# Fitting a minibinder to the sheet of a Chloroflexota VOC protein

The surface this binder covers is built mostly from β-strands, with aromatic and aliphatic side chains lying among acidic ones. It belongs to a VOC domain-containing protein from Chloroflexota, and the binder is a helical miniprotein of 76 residues. All structures here are computed, so every effect on binding is a prediction and not a measurement.

Target sequence: MPVLGISYVAVWSKNLAANRHVFANVLELPISYEDENIVVFETDGAQLVLQRATGADEHLDGTIQFGFHVTELEEVTRALIEAGQTIELDREELGMKQRVTVLRLSSGQSVEFIGE

Starting binder: MSVDEKKEEVKEALKEGEALSGFKKLKKFPNWKFHLVQFVKDFIEELDFSDETKKELKSEENMKEIVNDIKKEIKK

Predicted complex (target, then binder):
Amino acid sequence: MPVLGISYVAVWSKNLAANRHVFANVLELPISYEDENIVVFETDGAQLVLQRATGADEHLDGTIQFGFHVTELEEVTRALIEAGQTIELDREELGMKQRVTVLRLSSGQSVEFIGE
Amino acid sequence: MSVDEKKEEVKEALKEGEALSGFKKLKKFPNWKFHLVQFVKDFIEELDFSDETKKELKSEENMKEIVNDIKKEIKK
């Protein structure tokens, strides 16, 4: 199975601090990275990412993004292309033997596939 | 070599690496900053430093500094 699972879920909000309180303080999820615009929580099998929806990203407020970790990006990307799907970024190198393919769903949402 | 000197070495290695071109393309999508954070952690983990040094470089303070420096380079 080339798709291992969801690697992350990103939640965009104008009020990062309020969401941080929920997940860090009420639900006690462990933080692995934090700055003024992003908080990364570790969960079993996936990361929960809170991102501040301000400035150029203000339109993202209230949206959720996600991506998958894959073992064979070549196979996943080819299957998507053969199925007639729209590929916004095609097997782009990110270093450390990782590549990314970005799928655009018919709804307009972008979904990422990351792997070797 | 001090941790501060190693941190500057990491920043320069990241700026000279081929990953930068990929991230310049990825920045068109909303989550590129999160992916950069994860890439920097992985990059540091693969360096030939002691586990103690890698842990210190991956501290919140040092990670913020490294990531912010590289974000500026990607946005140029």

Each variant is made from the best design so far and compared with it.

## The rim of the site

If we make K25R+M63N, do we lose predicted affinity? Yes, it falls. In binder helix 2, R25 keeps the lysine's salt bridge to target E92 but no longer touches target L89. In helix 5, N63 still meets target Y33, though a small amide may suit that ring less well than methionine does. Binder K64 also loses its salt bridge to target E36. Neither replacement can be blamed alone, and the starting design stays.

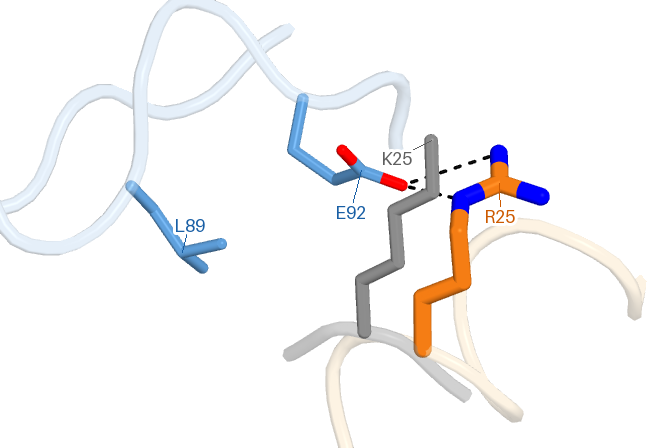
K25R beside target L89 and E92, with the old side chain in gray, the new one in orange and target residues in blue. The close-ups each come from a single predicted structure, whose polar contacts are dashed; the description keeps to bonds found in a majority of the models.

If we swap in V37I, is the binder expected to hold onto the target any differently? Yes, it holds on better. In helix 3, the valine rests against target Y33. Isoleucine keeps that contact and also reaches target I38, so its extra carbon probably fills a small hydrophobic gap. V37I is carried forward.

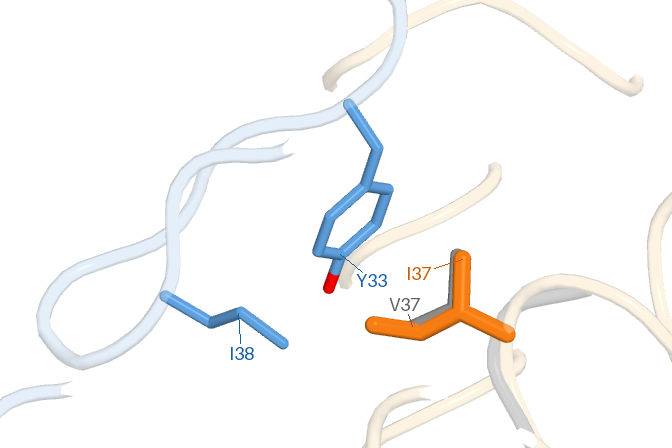
V37I with target Y33 and I38.

With N68H, does the modelled binder become less sticky toward the target? No, it is about equally sticky. Neither asparagine nor histidine at this helix 5 position makes a lasting contact with the target, which fits the lack of change. N68 stays.

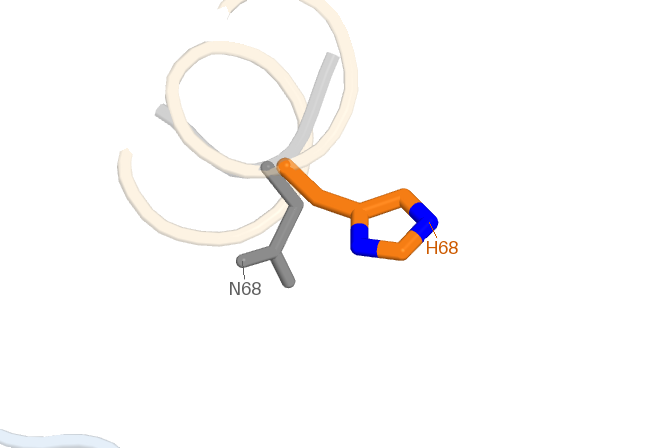
N68H, with no target residue close enough to be drawn.

Were the binder to carry E60R, how would it be predicted to fare? Likely on par with the best design so far. In helix 5, binder E60 lies near the like charge of target E34. Arginine turns this into a salt bridge, touches target I31 and hydrogen-bonds to its backbone. It also comes close to target R20, so a new repulsion may offset those gains. The replacement is not kept.

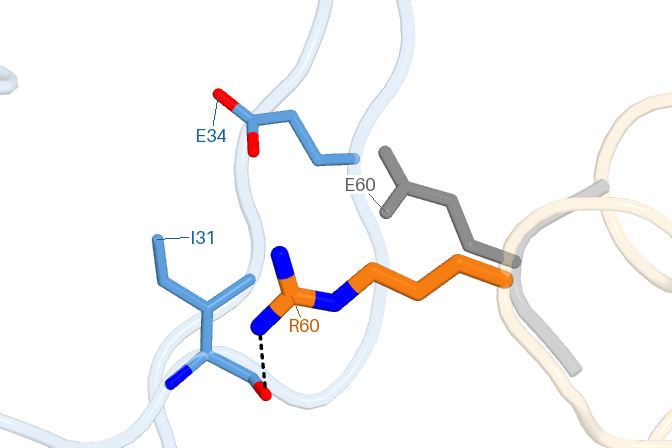
E60R with target I31 and E34.

## The target's 92–96 stretch and the central sheet

Should F39M be considered a gain-of-binding variant? No, it is predicted to lose binding. In helix 3, the phenylalanine covers target G95 and M96, whereas methionine shifts to L94 and G95. Nearby contacts rearrange: binder K25 loses its salt bridge to target E92, and binder K28 forms one instead. A flat, rigid ring may cover this stretch better than a flexible chain can. F39 stays.

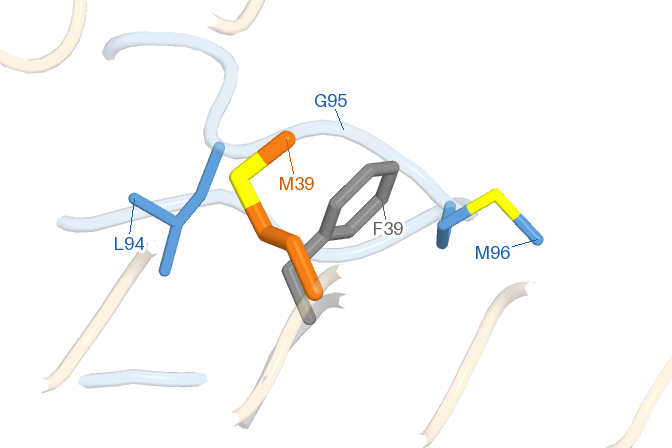
F39M with target L94, G95 and M96.

If we make G22N+K25R, does predicted affinity drop? No, it rises. In helix 2, G22 only grazes target E92, E93 and L94, while asparagine settles against E93. R25 keeps the salt bridge to target E92 with less of the lysine's other contact, and binder N31 gains a hydrogen bond to target E112.

Replacing glycine may both add surface and steady the helix. However, K25R has now appeared in a losing pair and a winning pair, and neither replacement is tested alone, so the credit goes to the two together. Both are carried forward alongside V37I.

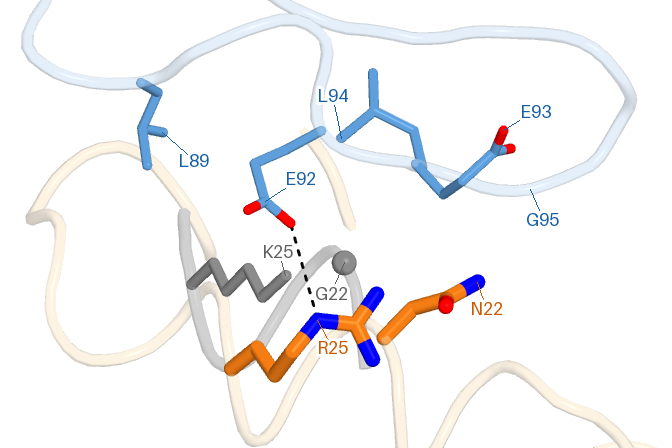
G22N+K25R with target L89, E92, E93, L94 and G95.

If we swap in F23Y, does the modelled hold on the target change? Not really. In this design the helix 2 phenylalanine only brushes target L94. Tyrosine lies against it and hydrogen-bonds to its backbone, but that bond may do little more than repay the cost of taking the hydroxyl out of water. F23 stays.

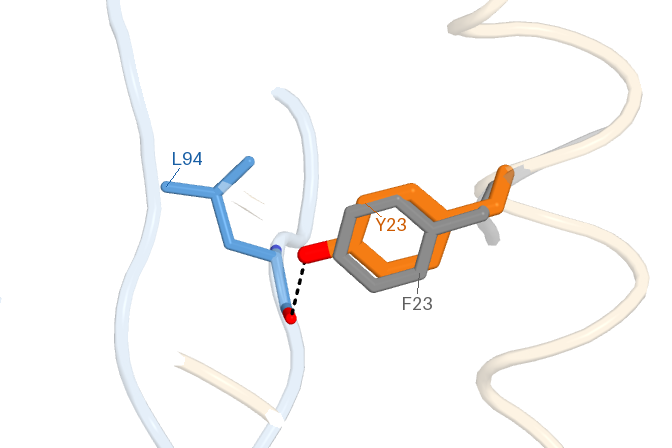
F23Y with target L94.

With H35P, is the binder expected to become less sticky? Yes, less sticky. From helix 3, H35 touches target L94, E112 and I114 and hydrogen-bonds to E112. Proline retains only a glancing contact with E112. It cannot donate a hydrogen bond and may also strain the helix, and either could contribute to the loss. H35 stays.

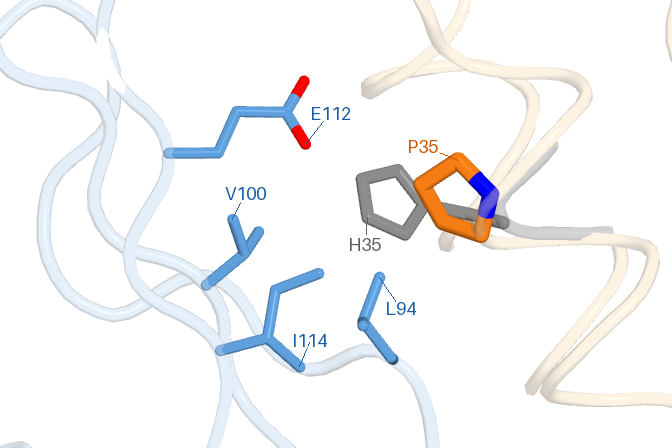
H35P with target L94, V100, E112 and I114.

Were the binder to carry R25D+F34Y, how would its predicted binding compare? Likely worse than that of the best design so far. Aspartate gives up the salt bridge to target E92 and puts a negative charge near an acidic stretch. In helix 3, F34 sits among target Y8, V40, Q47 and V49; tyrosine adds a hydrogen bond to Q47 but loses touch with V40. The charge reversal is a plausible cause, although this pair cannot show whether the hydroxyl helps or hurts. Neither is kept.

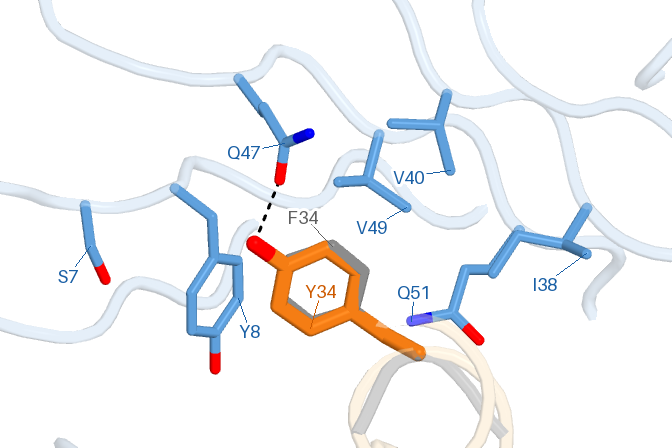
F34Y among target residues including Y8, V40, Q47 and V49.

## The flanks around target Y33 and E92

Should M63L+K64H be counted as a predicted gain in binding? No, binding is about neutral. In helix 5, leucine meets target Y33 as methionine does. Histidine keeps the lysine's contact with target D35 and adds a hydrogen bond to the backbone of target E34. The pair seems to offer a similar fit by different means, and it is not carried forward.

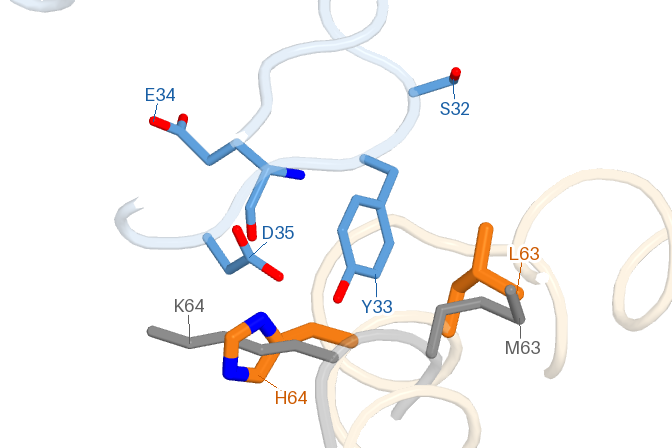
M63L+K64H with target S32, Y33, E34 and D35.

If we make R25A, do we lose computed affinity? Yes, it falls. Alanine removes the salt bridge to target E92 and makes no lasting contact in its place. This single replacement suggests that a long, positive side chain is useful here, and it fits the earlier loss with R25D+F34Y, where the bridge also disappears. R25 stays.

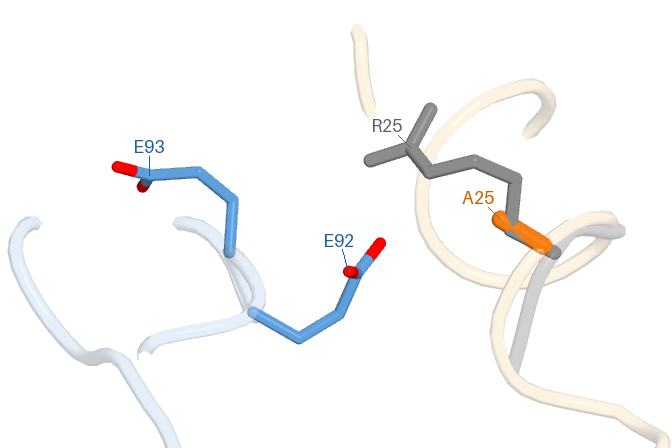
R25A with target E92 and E93.

If we swap in L26Q+E46F, is the binder predicted to hold on any differently? Yes, its hold weakens. In helix 2, glutamine keeps the leucine's contact with target E92 and adds a hydrogen bond to the backbone of target E93. In helix 3, phenylalanine touches target M96, as the glutamate does. These contacts do not explain the loss, and the two effects cannot be separated. Both replacements are dropped.

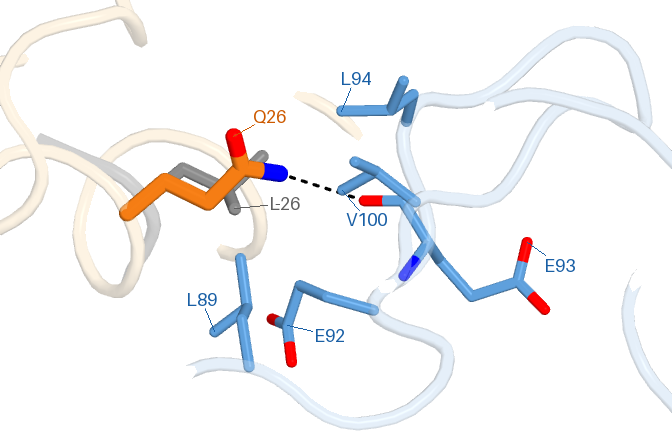
L26Q with target L89, E92, E93, L94 and V100.

With E60V, does the binder become less sticky in the model? No, it becomes stickier. Valine removes the negative charge near target E34 and nestles against target I31, S32 and Y33. Elsewhere, binder F23 meets target L94, binder Q38 hydrogen-bonds to target Q47, and binder F43 reaches target M96.

Arginine also removes that negative charge, yet brings no gain. Valine's advantage may therefore lie in fitting compactly while being repelled by neither E34 nor R20 of the target. E60V is carried forward.

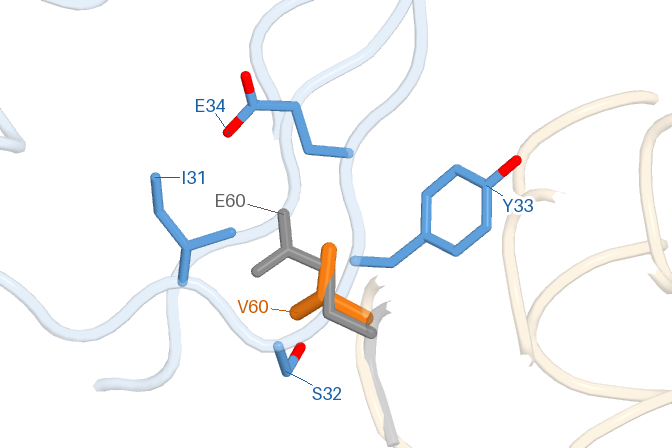
E60V with target I31, S32, Y33 and E34.

Were this updated binder to carry F23Y, how would it be expected to fare? Likely on par with the best design so far. Both rings touch target L94, and tyrosine again hydrogen-bonds to its backbone. Meanwhile, binder E18 loses its contacts with target G95 and M96, and binder N22 parts from target E93. The added bond brings no net benefit in either background, so F23 stays.

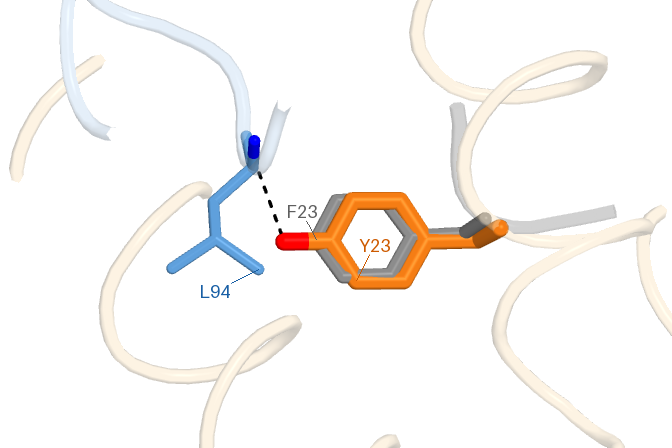
F23Y beside target L94.

Should V60F be considered a gain-of-binding variant in the model? No, it loses binding. Phenylalanine touches target I31, S32 and Y33, as valine does, and extends to E34. Farther away, some contacts appear, but binder E18 leaves target G95 and M96, and binder N31 loses its hydrogen bond to target E112. The bulky ring may shift how the whole binder sits, so touching more of the target locally need not mean a better fit. V60 stays.

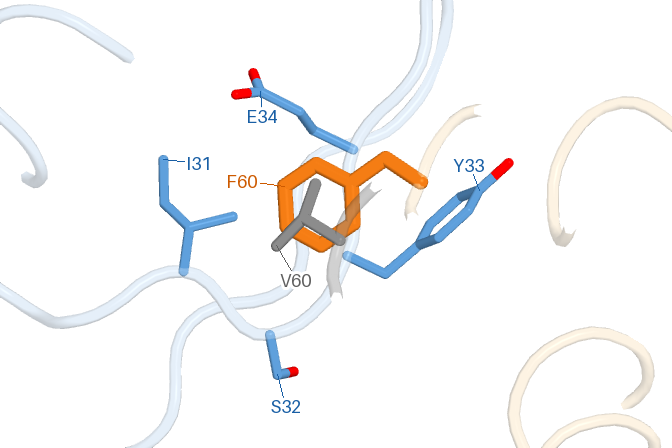
V60F with target I31, S32, Y33 and E34.

## The binder's loops

If we make N31T, do we lose predicted affinity? No, it is about the same. From the loop before helix 3, N31 hydrogen-bonds to target Y8, Q51 and E112. Threonine keeps only the bond to E112, while leaning against that residue and target Q65. The new contacts may compensate, or the lost bonds may be worth less than they appear. N31 stays.

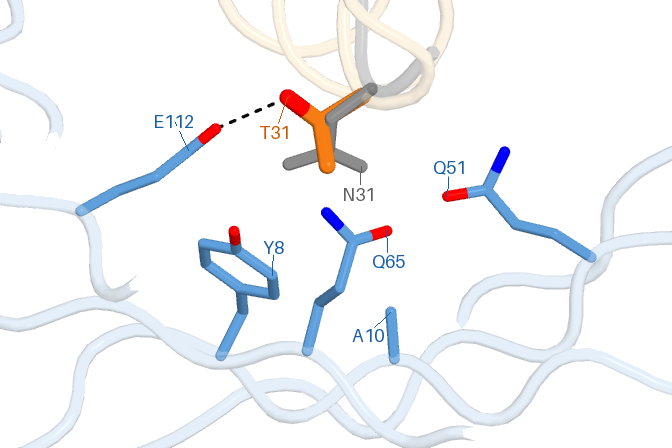
N31T with target Y8, Q51, Q65 and E112.

If we swap in G17E+N31T, does the expected hold on the target change? Yes, it weakens. Threonine again keeps the bond to target E112 without those to Y8 and Q51. Loop position 17 has no lasting target contact as either glycine or glutamate, but neighbouring binder E18 loses both its contact with target G95 and its hydrogen bond to the M96 backbone.

Since N31T alone is neutral, the loss points to G17E, by itself or in combination. Glycine may allow a turn that positions helix 2. Neither replacement is kept.

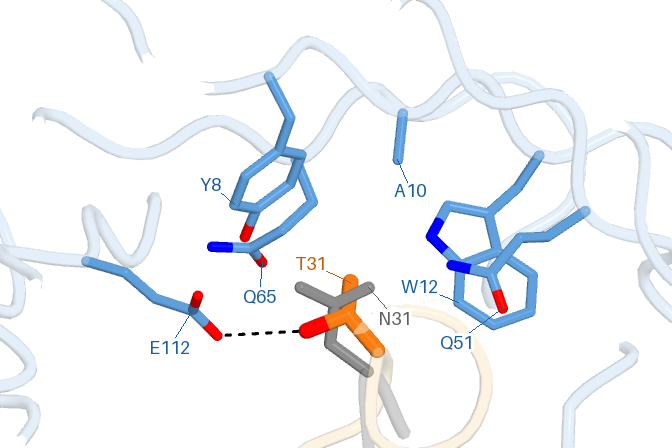
N31T with target residues including Y8, Q51, Q65 and E112.

With F29L, is the binder predicted to become less sticky? No, it is about equally sticky. In the loop after helix 2, leucine keeps the phenylalanine's contact with target L89 and also reaches target V102. This patch seems to accept either an aromatic or an aliphatic side chain. F29 stays.

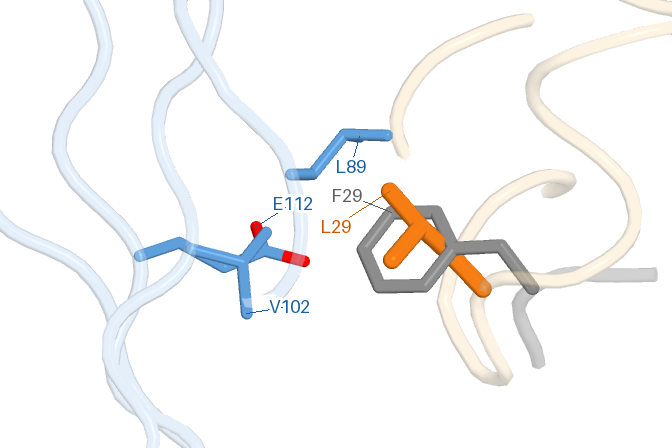
F29L with target L89, V102 and E112.

## The whole interface

The best design overall carries G22N+K25R+V37I+E60V. It is predicted to bind far better than the starting design, and its interface is modelled with confidence.

Final binder: MSVDEKKEEVKEALKEGEALSNFKRLKKFPNWKFHLIQFVKDFIEELDFSDETKKELKSVENMKEIVNDIKKEIKK

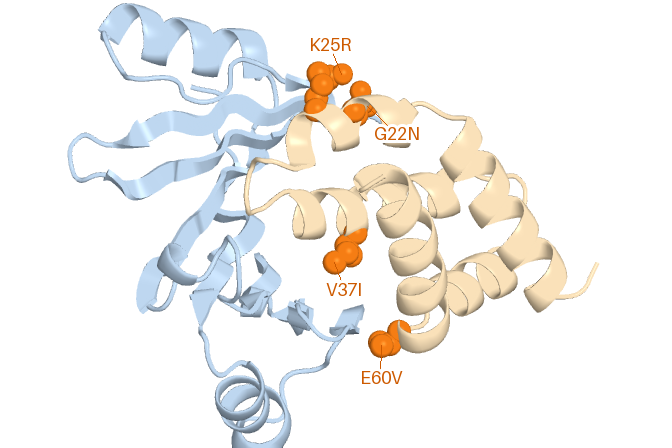
The final complex, with the target in pale blue, the binder in pale orange and the side chains that differ from the start as orange spheres.

On the central sheet, the predictions favor hydrophobic cover with well-placed polar groups. Binder F34 lies among target Y8, V40, Q47 and V49, though it is never varied alone. Binder H35 touches target L94 and I114 and hydrogen-bonds to target E112. Binder position 31 also bonds to E112 and accepts asparagine or threonine, while position 29 accepts phenylalanine or leucine against target L89.

Around target Y33, the predictions favor aliphatic side chains of the proper size: isoleucine at binder position 37 to reach target I38, and valine at 60, where glutamate, arginine and phenylalanine all do less well. Binder M63 and V67 add to this cover, and binder K64 and K71 form salt bridges to target E36 and D35.

Along target residues 92–96, they favor a positive side chain at binder position 25 facing E92, with arginine there and asparagine at 22 supported as a pair. They also favor phenylalanine at binder position 39 over target G95 and M96.

The predictions argue against removing the positive charge at binder position 25, proline at 35, methionine at 39, a bulky ring at 60 and probably glutamate in place of G17. An added hydrogen bond or salt bridge, as with F23Y or E60R, is not enough by itself to improve predicted binding.